Designing a nanobody against an ASCH domain protein

A lysine on one of the target's strands is the landmark of this site: its long stem offers a surface to lie against, and its tip carries a positive charge. The target is an ASCH domain-containing protein from Eubacteriales, possibly a single domain of it, and the binder is a nanobody. The structures and the changes in binding described here all come from computation, with none measured.

Target sequence: MRTVLLSLKPEVFQNVLSGKKIYEHRKVFPDGPVTAYIYISRPVQALAGIMYLRNKKEIIEWEKTYKDDCTALERIDEYLKHHKVAMEIQKFQNTTSVSLDKIKKVFSK

Starting nanobody: QVQLVESGGGLVQAEGSLRLSCLVSGDDISNYIVGWYRQAPGKQREFVARIDLVGGTTYADSVRGRFTISKDNSKKTLYLQMGSLQPEDTAVYYCRLGFASGYWGQGTQVTVSS

Co-folded model of the target and the binder:
Amino acid sequence: MRTVLLSLKPEVFQNVLSGKKIYEHRKVFPDGPVTAYIYISRPVQALAGIMYLRNKKEIIEWEKTYKDDCTALERIDEYLKHHKVAMEIQKFQNTTSVSLDKIKKVFSK
Amino acid sequence: QVQLVESGGGLVQAEGSLRLSCLVSGDDISNYIVGWYRQAPGKQREFVARIDLVGGTTYADSVRGRFTISKDNSKKTLYLQMGSLQPEDTAVYYCRLGFASGYWGQGTQVTVSS
Repeated sequence: MRTVLLSLKPEVFQNVLSGKKIYEHRKVFPDGPVTAYIYISRPVQALAGIMYLRNKKEIIEWEKTYKDDCTALERIDEYLKHHKVAMEIQKFQNTTSVSLDKIKKVFSK
Repeated sequence: QVQLVESGGGLVQAEGSLRLSCLVSGDDISNYIVGWYRQAPGKQREFVARIDLVGGTTYADSVRGRFTISKDNSKKTLYLQMGSLQPEDTAVYYCRLGFASGYWGQGTQVTVSS
């Protein structure tokens, strides 16, 4: 399991909480499951919790899957301007459920 | 491993009520978007109701005002209170946890007779 720190804008984080955001998009992800500690950028500037990510996909391959859906293809083209891969959001654990000891162990090396 | 088991389905007369339950094992339901879906014979599975990570609820227009979704995190159980049932509510009802690749139960049959 790879552990990373990811930053999200406040509005993007709200989309995670409401279920509107179900994938995380990046230029790269490691193979296999990823545990991501989520930092919320300005103006919040706080650690929000842990996002669990799995099933890495190449975004370009979605063009085959959605070849008959023009709206989806337009969104895929927008993602491809800055990203190559996406991972499925499996679950989100907020900071009230994350032990301080676990956070210190991961980030205070 | 996360497992979901629905119960509470059955045969009920029109205008009747049922309460569905979904018992979750293997993880805390507070970590997930949770919801109910249904599938009538020969039709696609459709959304019924959902609770998001901050407790906000969303309902399909066809059930708003008649169905109520709730959960009890300590009991790891999701509920669907169904009132004013009509024959068009007849379907297999599924509970779901997750975002993109969530977990599904095996479903429970609800049959509403006229």

Numbering runs sequentially along each chain and follows no antibody scheme. The lysine is the target's Lys91. In the starting model, the binder's CDR1 loop meets it with Asp27, Asn31 and Tyr32, while CDR2 rests against the target's helical Leu17 and Ser18. CDR3 covers the strand from Glu88 to Lys91 and reaches Val16 and Ile22. Each variant is built from, and compared with, the best design so far, called the template.

1. Glutamate in place of the binder's Ala100, in CDR3, leaves predicted binding about the same. Alanine lies against the target's Ile22, Tyr23 and Glu88. Glutamate makes a hydrogen bond to Tyr23 and a salt bridge with Lys57, and backbone hydrogen bonds to Glu88 appear. However, its negative charge sits close to that of Glu88, and the binder's Ile33 and Phe99 lose some packing. Gains and costs probably cancel, and the template keeps alanine.

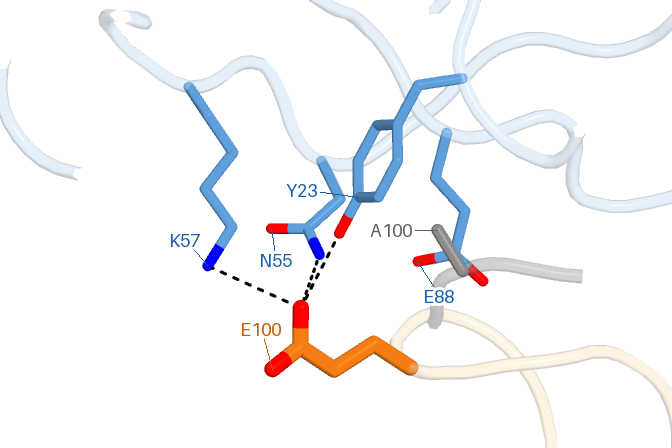
Glutamate (orange) in place of Ala100 (gray, overlaid on the new pose), with the target's Tyr23, Lys57 and Glu88 (blue). Here and below, any dashes link polar atoms that lie close in one sampled model; the description keeps to bonds found in a majority of the models.

2. Tryptophan in place of Phe99, in CDR3, is predicted to improve binding. Phenylalanine already touches the target's Val16, Ile22, Ile89, Gln90 and Lys91. The larger indole keeps these neighbors, reaches Phe92 and donates a hydrogen bond to the backbone of Val16, which a phenyl ring cannot do. This fuller fit may explain the gain, although the binder's Ile33 loses contact with the target's Gly19. Trp99 enters the template.

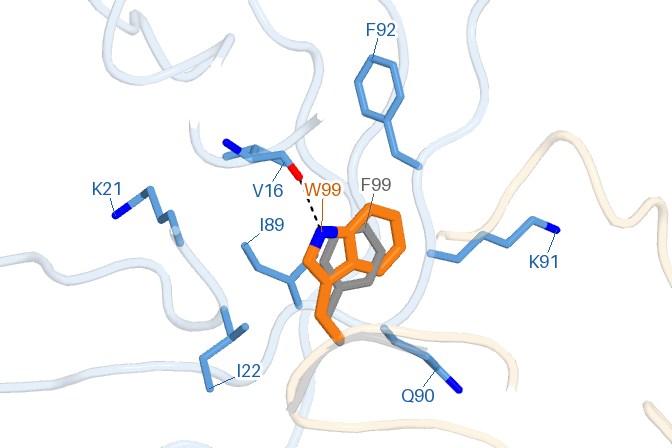
Tryptophan in place of Phe99, among the target's Val16, Ile22, Ile89, Lys91 and Phe92.

3. With serine in place of Asp28, in CDR1, the variant ranks about level with the template. Neither side chain has a lasting contact with the target, so removing this charge appears to matter little. The swap is not kept.

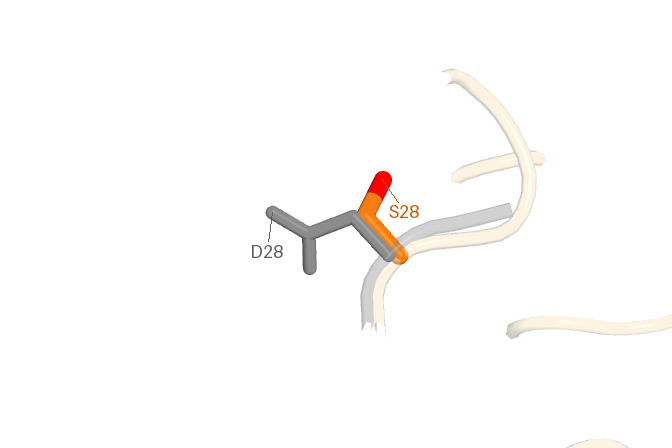
Serine in place of Asp28, with no target residue near enough to be drawn.

4. Leucine in place of Tyr32, in CDR1, is predicted to impair binding severely. Tyrosine lies against the target's Lys91, and a flat aromatic ring is a good partner for a lysine's stem and charge. Leucine is hydrophobic but lacks that flat face. The variant has no reliable modelled pose, so its contacts cannot be read, and Tyr32 stays.

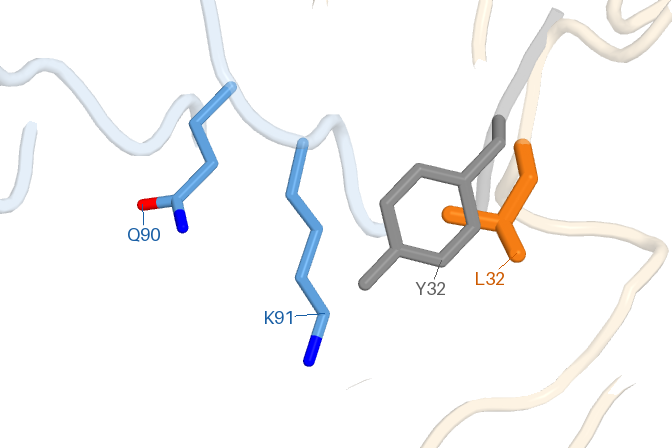
Leucine in place of Tyr32, overlaid on the template's pose beside the target's Gln90 and Lys91.

5. For glutamate in place of Asp52, in CDR2, the predicted effect is strongly negative. Aspartate sits against the target's Ser18, whereas the variant cannot be placed on the target with confidence. The charge is unchanged and the side chain is just one methylene longer, which suggests that length or shape matters here. Asp52 remains.

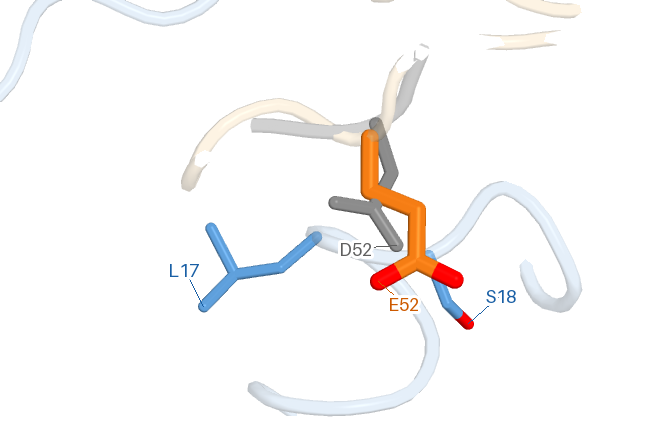
Glutamate in place of Asp52, near the target's Leu17 and Ser18.

6. Tyrosine in place of Arg50, in CDR2, together with leucine in place of Ser101, in CDR3, is predicted to bind more weakly. Arginine only grazes the target's Ser18, while tyrosine forms a hydrogen bond to its backbone. Leucine keeps serine's packing against the target's Glu88 and Gln90 and extends it to Arg54. These added contacts do not explain the decline, and neither swap can be blamed alone. Both are dropped.

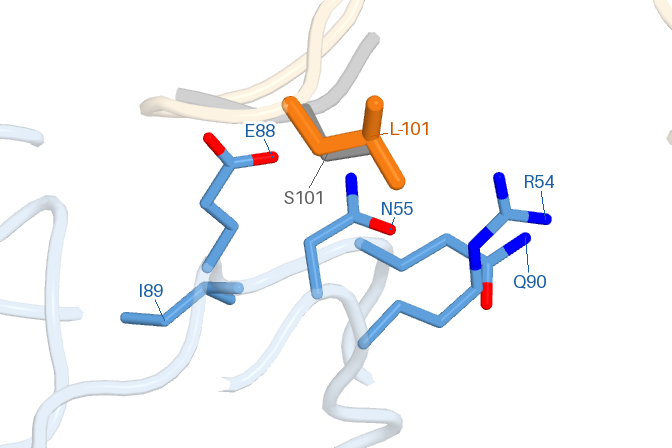
Leucine in place of Ser101, with the target's Arg54, Glu88 and Gln90.

7. A variant with isoleucine in place of Ser30, in CDR1, and glutamate in place of Asp52 ranks far lower. In the template, Ser30 brushes the target's Phe92 and Asp52 rests on Ser18, but the variant yields no dependable pose. Glutamate alone has a similar effect in variant 5, so all we learn about isoleucine is that it offers no rescue. Neither is kept.

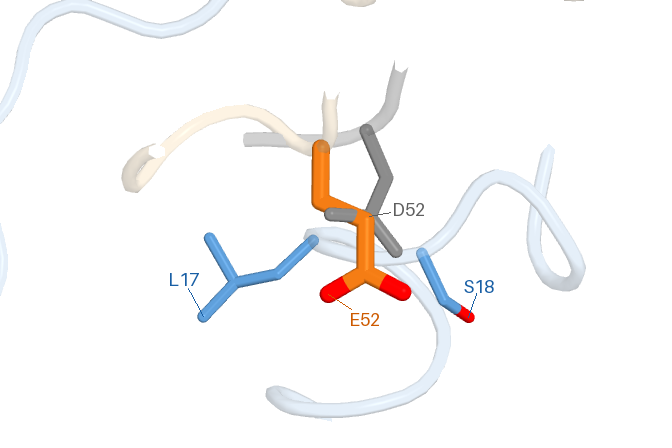
Glutamate in place of Asp52 in the double variant, beside the target's Leu17 and Ser18.

8. Proline in place of Tyr32 is predicted to weaken binding greatly. The aromatic ring that meets the target's Lys91 is gone, and the position of the binder becomes uncertain. Proline also restricts the backbone, but since leucine fares similarly, loss of the tyrosine side chain is the simpler inference. The template is unchanged.

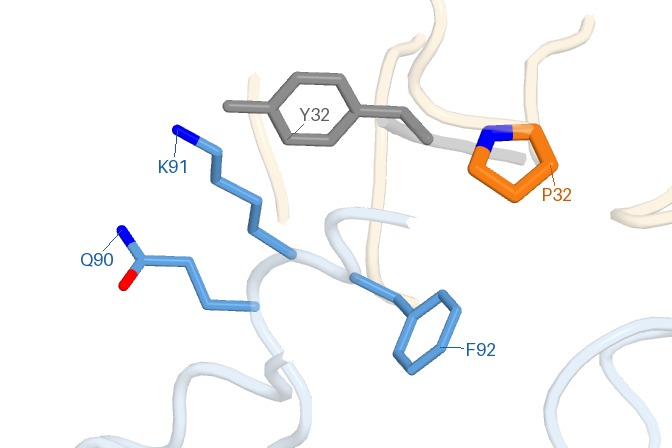
Proline in place of Tyr32, overlaid on the template's pose near the target's Gln90, Lys91 and Phe92.

9. With threonine in place of Val54, in CDR2, the nanobody is predicted to bind more tightly. Both residues lie against the target's Leu17, so the contacts do not account for the gain. Threonine has nearly the shape of valine, with a hydroxyl replacing a methyl, and may better suit a spot that is partly exposed to water. Thr54 is carried forward.

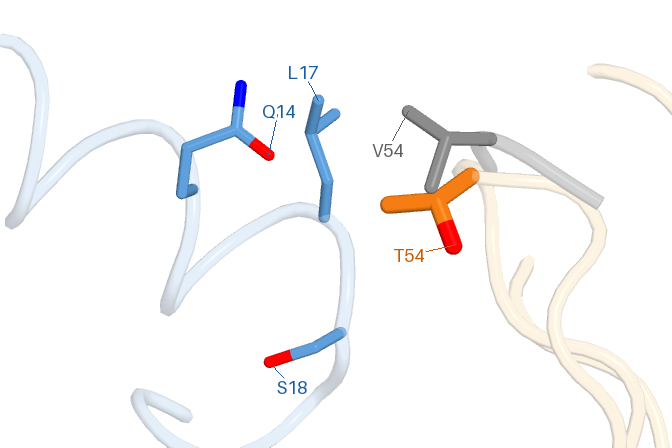
Threonine in place of Val54, with the target's Gln14, Leu17 and Ser18.

10. Glutamate in place of Tyr32 has a large negative predicted effect. A carboxylate could in principle pair with the target's Lys91, yet no credible pose emerges. Opposite charge is apparently no substitute for the packing that the ring provides, and the template retains tyrosine.

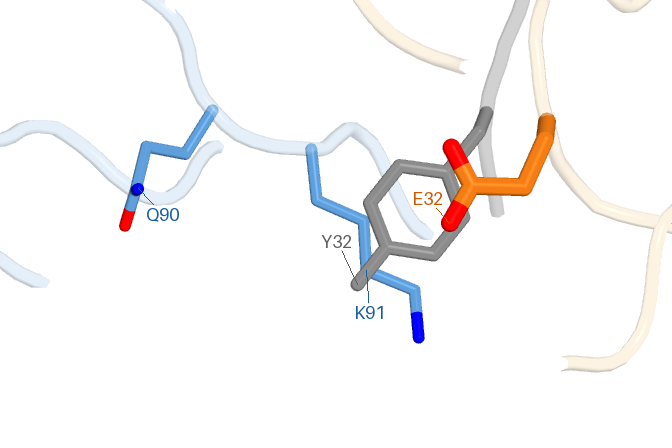
Glutamate in place of Tyr32, near the target's Gln90 and Lys91.

11. Valine in place of Tyr32 also ranks far lower, again without a trustworthy pose. Its short, branched side chain probably cannot cover the target's Lys91 as tyrosine does. What leucine, proline, glutamate and valine share is the lack of an aromatic ring and its hydroxyl, whether these serve the interface, the shape of CDR1 or both. Tyr32 stays.

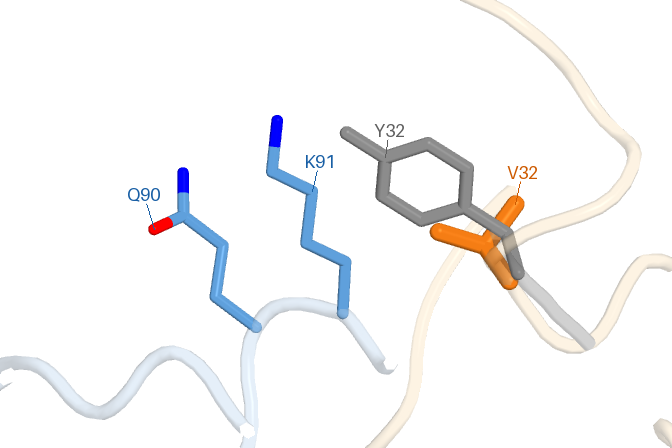
Valine in place of Tyr32, near the target's Gln90 and Lys91.

12. Aspartate in place of Thr58, in CDR2, makes no clear difference to predicted binding. Neither residue engages the target steadily, so the added charge has no evident partner there. The template keeps threonine.

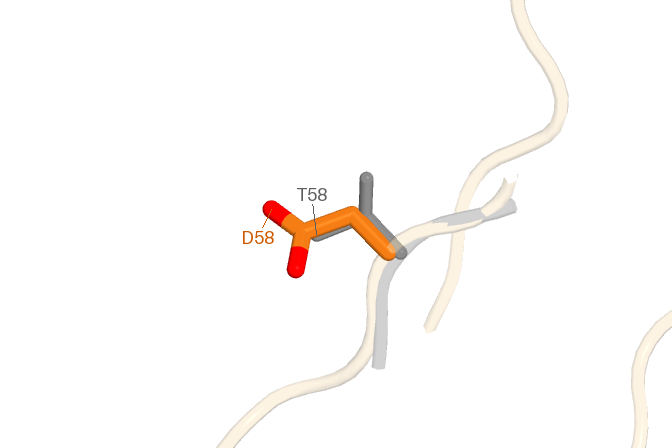
Aspartate in place of Thr58, with no target residue close enough to appear.

13. Asparagine in place of Asp27, combined with isoleucine in place of Asn31, is predicted to impair binding greatly. In the template's CDR1, Asp27 forms a salt bridge with the target's Lys91, and Asn31 lies against that lysine while its backbone bonds to the backbone of Phe92. The variant's pose is unresolved. Neutral asparagine cannot make the salt bridge, and branched isoleucine might disturb the backbone pairing, but their effects cannot be separated. Both are set aside.

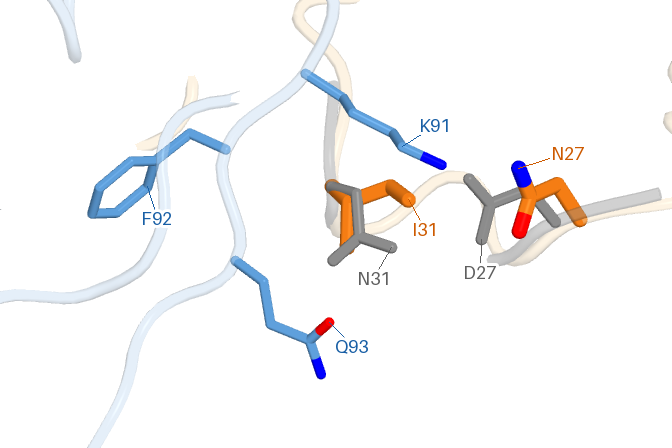
Asparagine in place of Asp27 and isoleucine in place of Asn31, with the target's Lys91, Phe92 and Gln93.

14. Phenylalanine in place of Trp99, a return to the starting residue, ranks about the same as the template. It gives up the hydrogen bond to the target's Val16 backbone and the contact with Phe92, while keeping the rest of the packing. This tempers the lesson of variant 2: with Thr54 in the binder, tryptophan's advantage is no longer evident, and the packing common to both rings may be what matters most. Trp99 is retained.

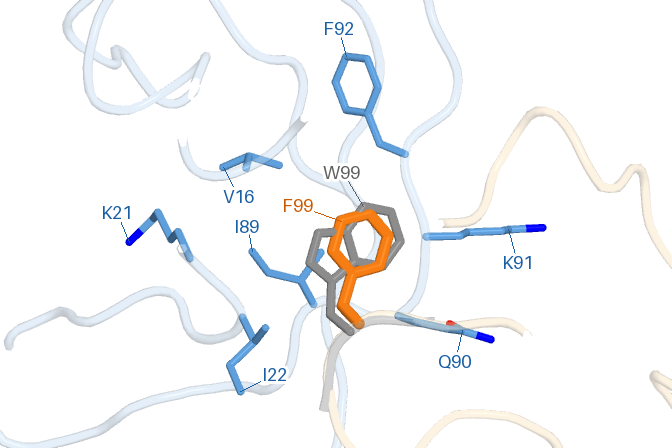
Phenylalanine in place of Trp99, among the target's Val16, Ile22, Ile89, Lys91 and Phe92.

15. Serine in place of Asp28, together with tyrosine in place of Ser101, is predicted to improve binding. Position 28 stays clear of the target. In this template Ser101 makes a hydrogen bond to the target's Glu88, whereas tyrosine spreads across Arg54, Asn55, Glu88 and Gln90, and its backbone pairs with that of Ile89. A broad ring with a polar tip suits such long, polar side chains. Because Ser28 alone is neutral in variant 3, on an earlier template, tyrosine is the likely source of the gain. Both swaps enter the template.

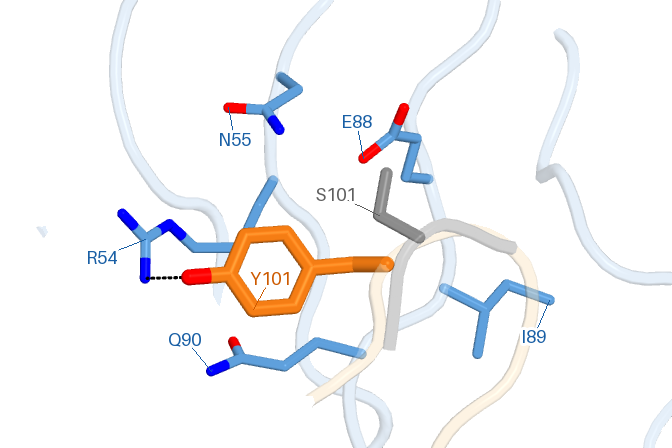
Tyrosine in place of Ser101, with the target's Arg54, Asn55, Glu88, Ile89 and Gln90.

16. With tyrosine in place of Gly98 and glutamine in place of Trp99, both in CDR3, the variant is predicted to bind far more weakly. Glycine makes only glancing contact with the target's Gln90, while tryptophan fills the space around Val16, Ile22 and Ile89. The variant settles into no convincing pose. A bulky residue may crowd the loop at position 98, or polar glutamine may suit the hydrophobic surroundings poorly, and either could suffice. Neither swap is kept.

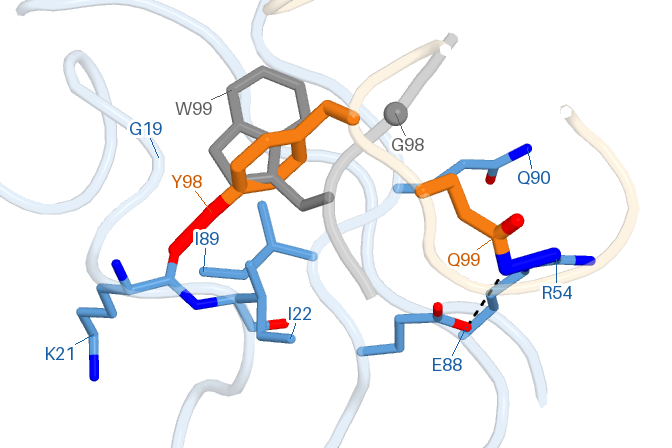
Tyrosine in place of Gly98 and glutamine in place of Trp99, near the target's Ile22, Ile89 and Gln90.

17. For methionine in place of Ala100, the predicted effect is negative. It touches the target's Ile22, Tyr23 and Glu88 just as alanine does, but the binder's residues 100 and 101 both lose their backbone hydrogen bonds with the target's Ile89. The longer side chain may push CDR3 off the strand. Glutamate, also long, breaks even on the starting design, perhaps because its polar bonds compensate. Alanine stays.

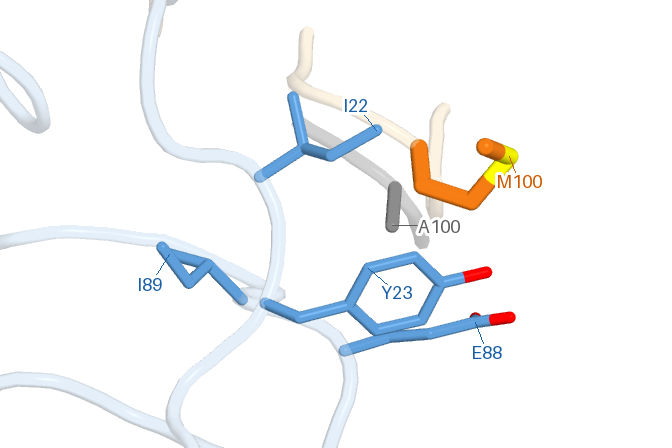
Methionine in place of Ala100, with the target's Ile22, Tyr23, Glu88 and Ile89.

18. Proline in place of Ala100 ranks far lower and leaves the binding pose in doubt. Alanine's backbone pairs with the target's Ile89. Proline has no amide hydrogen to donate and constrains the loop, so it plausibly disrupts that pairing. The swap is discarded.

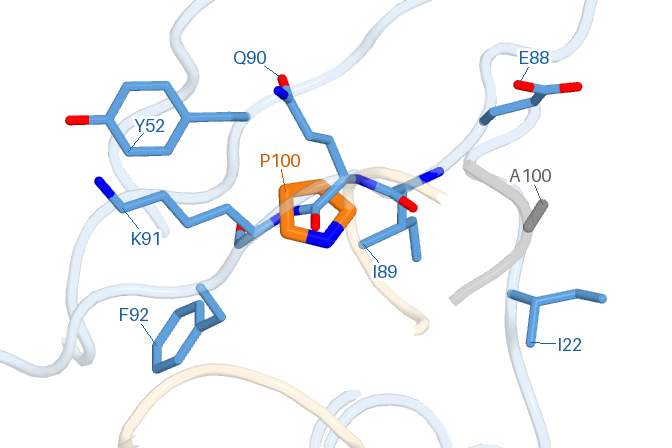
Proline in place of Ala100, overlaid on the template's pose near the target's Ile22, Glu88 and Ile89.

19. Phenylalanine in place of Leu53, in CDR2, is predicted to impair binding severely. Like leucine, it lies against the target's Leu17 and Phe92 and makes a backbone hydrogen bond with Leu17. The contacts therefore leave the drop unexplained, though the larger, stiffer ring may fit less well. Leu53 remains.

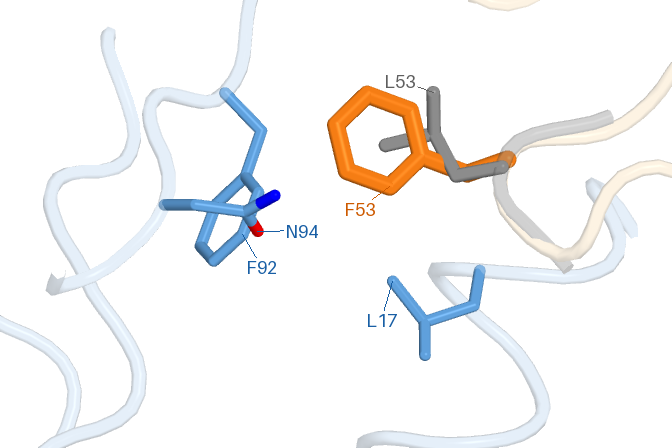
Phenylalanine in place of Leu53, with the target's Leu17, Phe92 and Asn94.

The best design overall is variant 15, which differs from the start by Ser28, Thr54, Trp99 and Tyr101. It is predicted to bind far more tightly than the starting nanobody, although confidence in its modelled interface is only moderate.

Final nanobody: QVQLVESGGGLVQAEGSLRLSCLVSGDSISNYIVGWYRQAPGKQREFVARIDLTGGTTYADSVRGRFTISKDNSKKTLYLQMGSLQPEDTAVYYCRLGWAYGYWGQGTQVTVSS

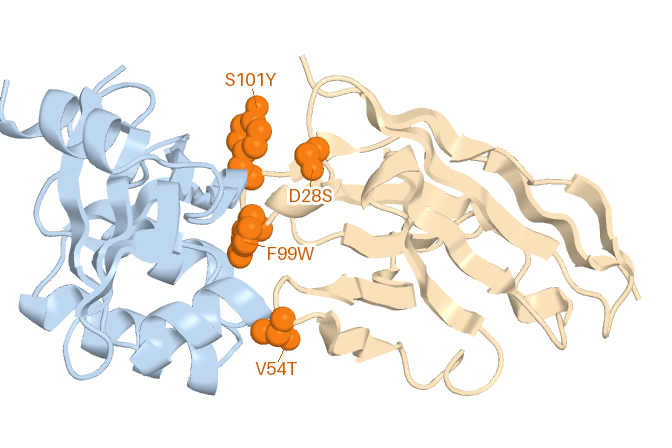
The final complex, with the target in pale blue, the binder in pale orange and the side chains that differ from the start as orange spheres.

Around the target's Lys91, the predictions favor keeping the binder's Tyr32, since every replacement tried, none of them aromatic, ranks far lower. They also favor keeping Asp27 for its salt bridge and Asn31 for its packing, though these are tested only as a pair.

In CDR3, the predictions favor an aromatic residue at position 99, tryptophan or perhaps equally phenylalanine, against the target's Val16, Ile22 and Ile89. Alanine at 100 allows backbone pairing with Ile89, and tyrosine at 101 covers the target's polar Arg54, Asn55, Glu88 and Gln90. Beside the target's Leu17 and Ser18, the preferred binder residues are a short aspartate at 52, leucine at 53 and threonine at 54. The binder's positions 28 and 58 make no steady contact and tolerate the swaps tried.

The predictions argue against lengthening Asp52 to glutamate, enlarging Leu53 to phenylalanine, putting methionine or proline at position 100, and combining tyrosine at 98 with glutamine at 99. Throughout, they favor aromatic packing and a close backbone fit to the target's strand, while extra contacts alone do not ensure a higher rank.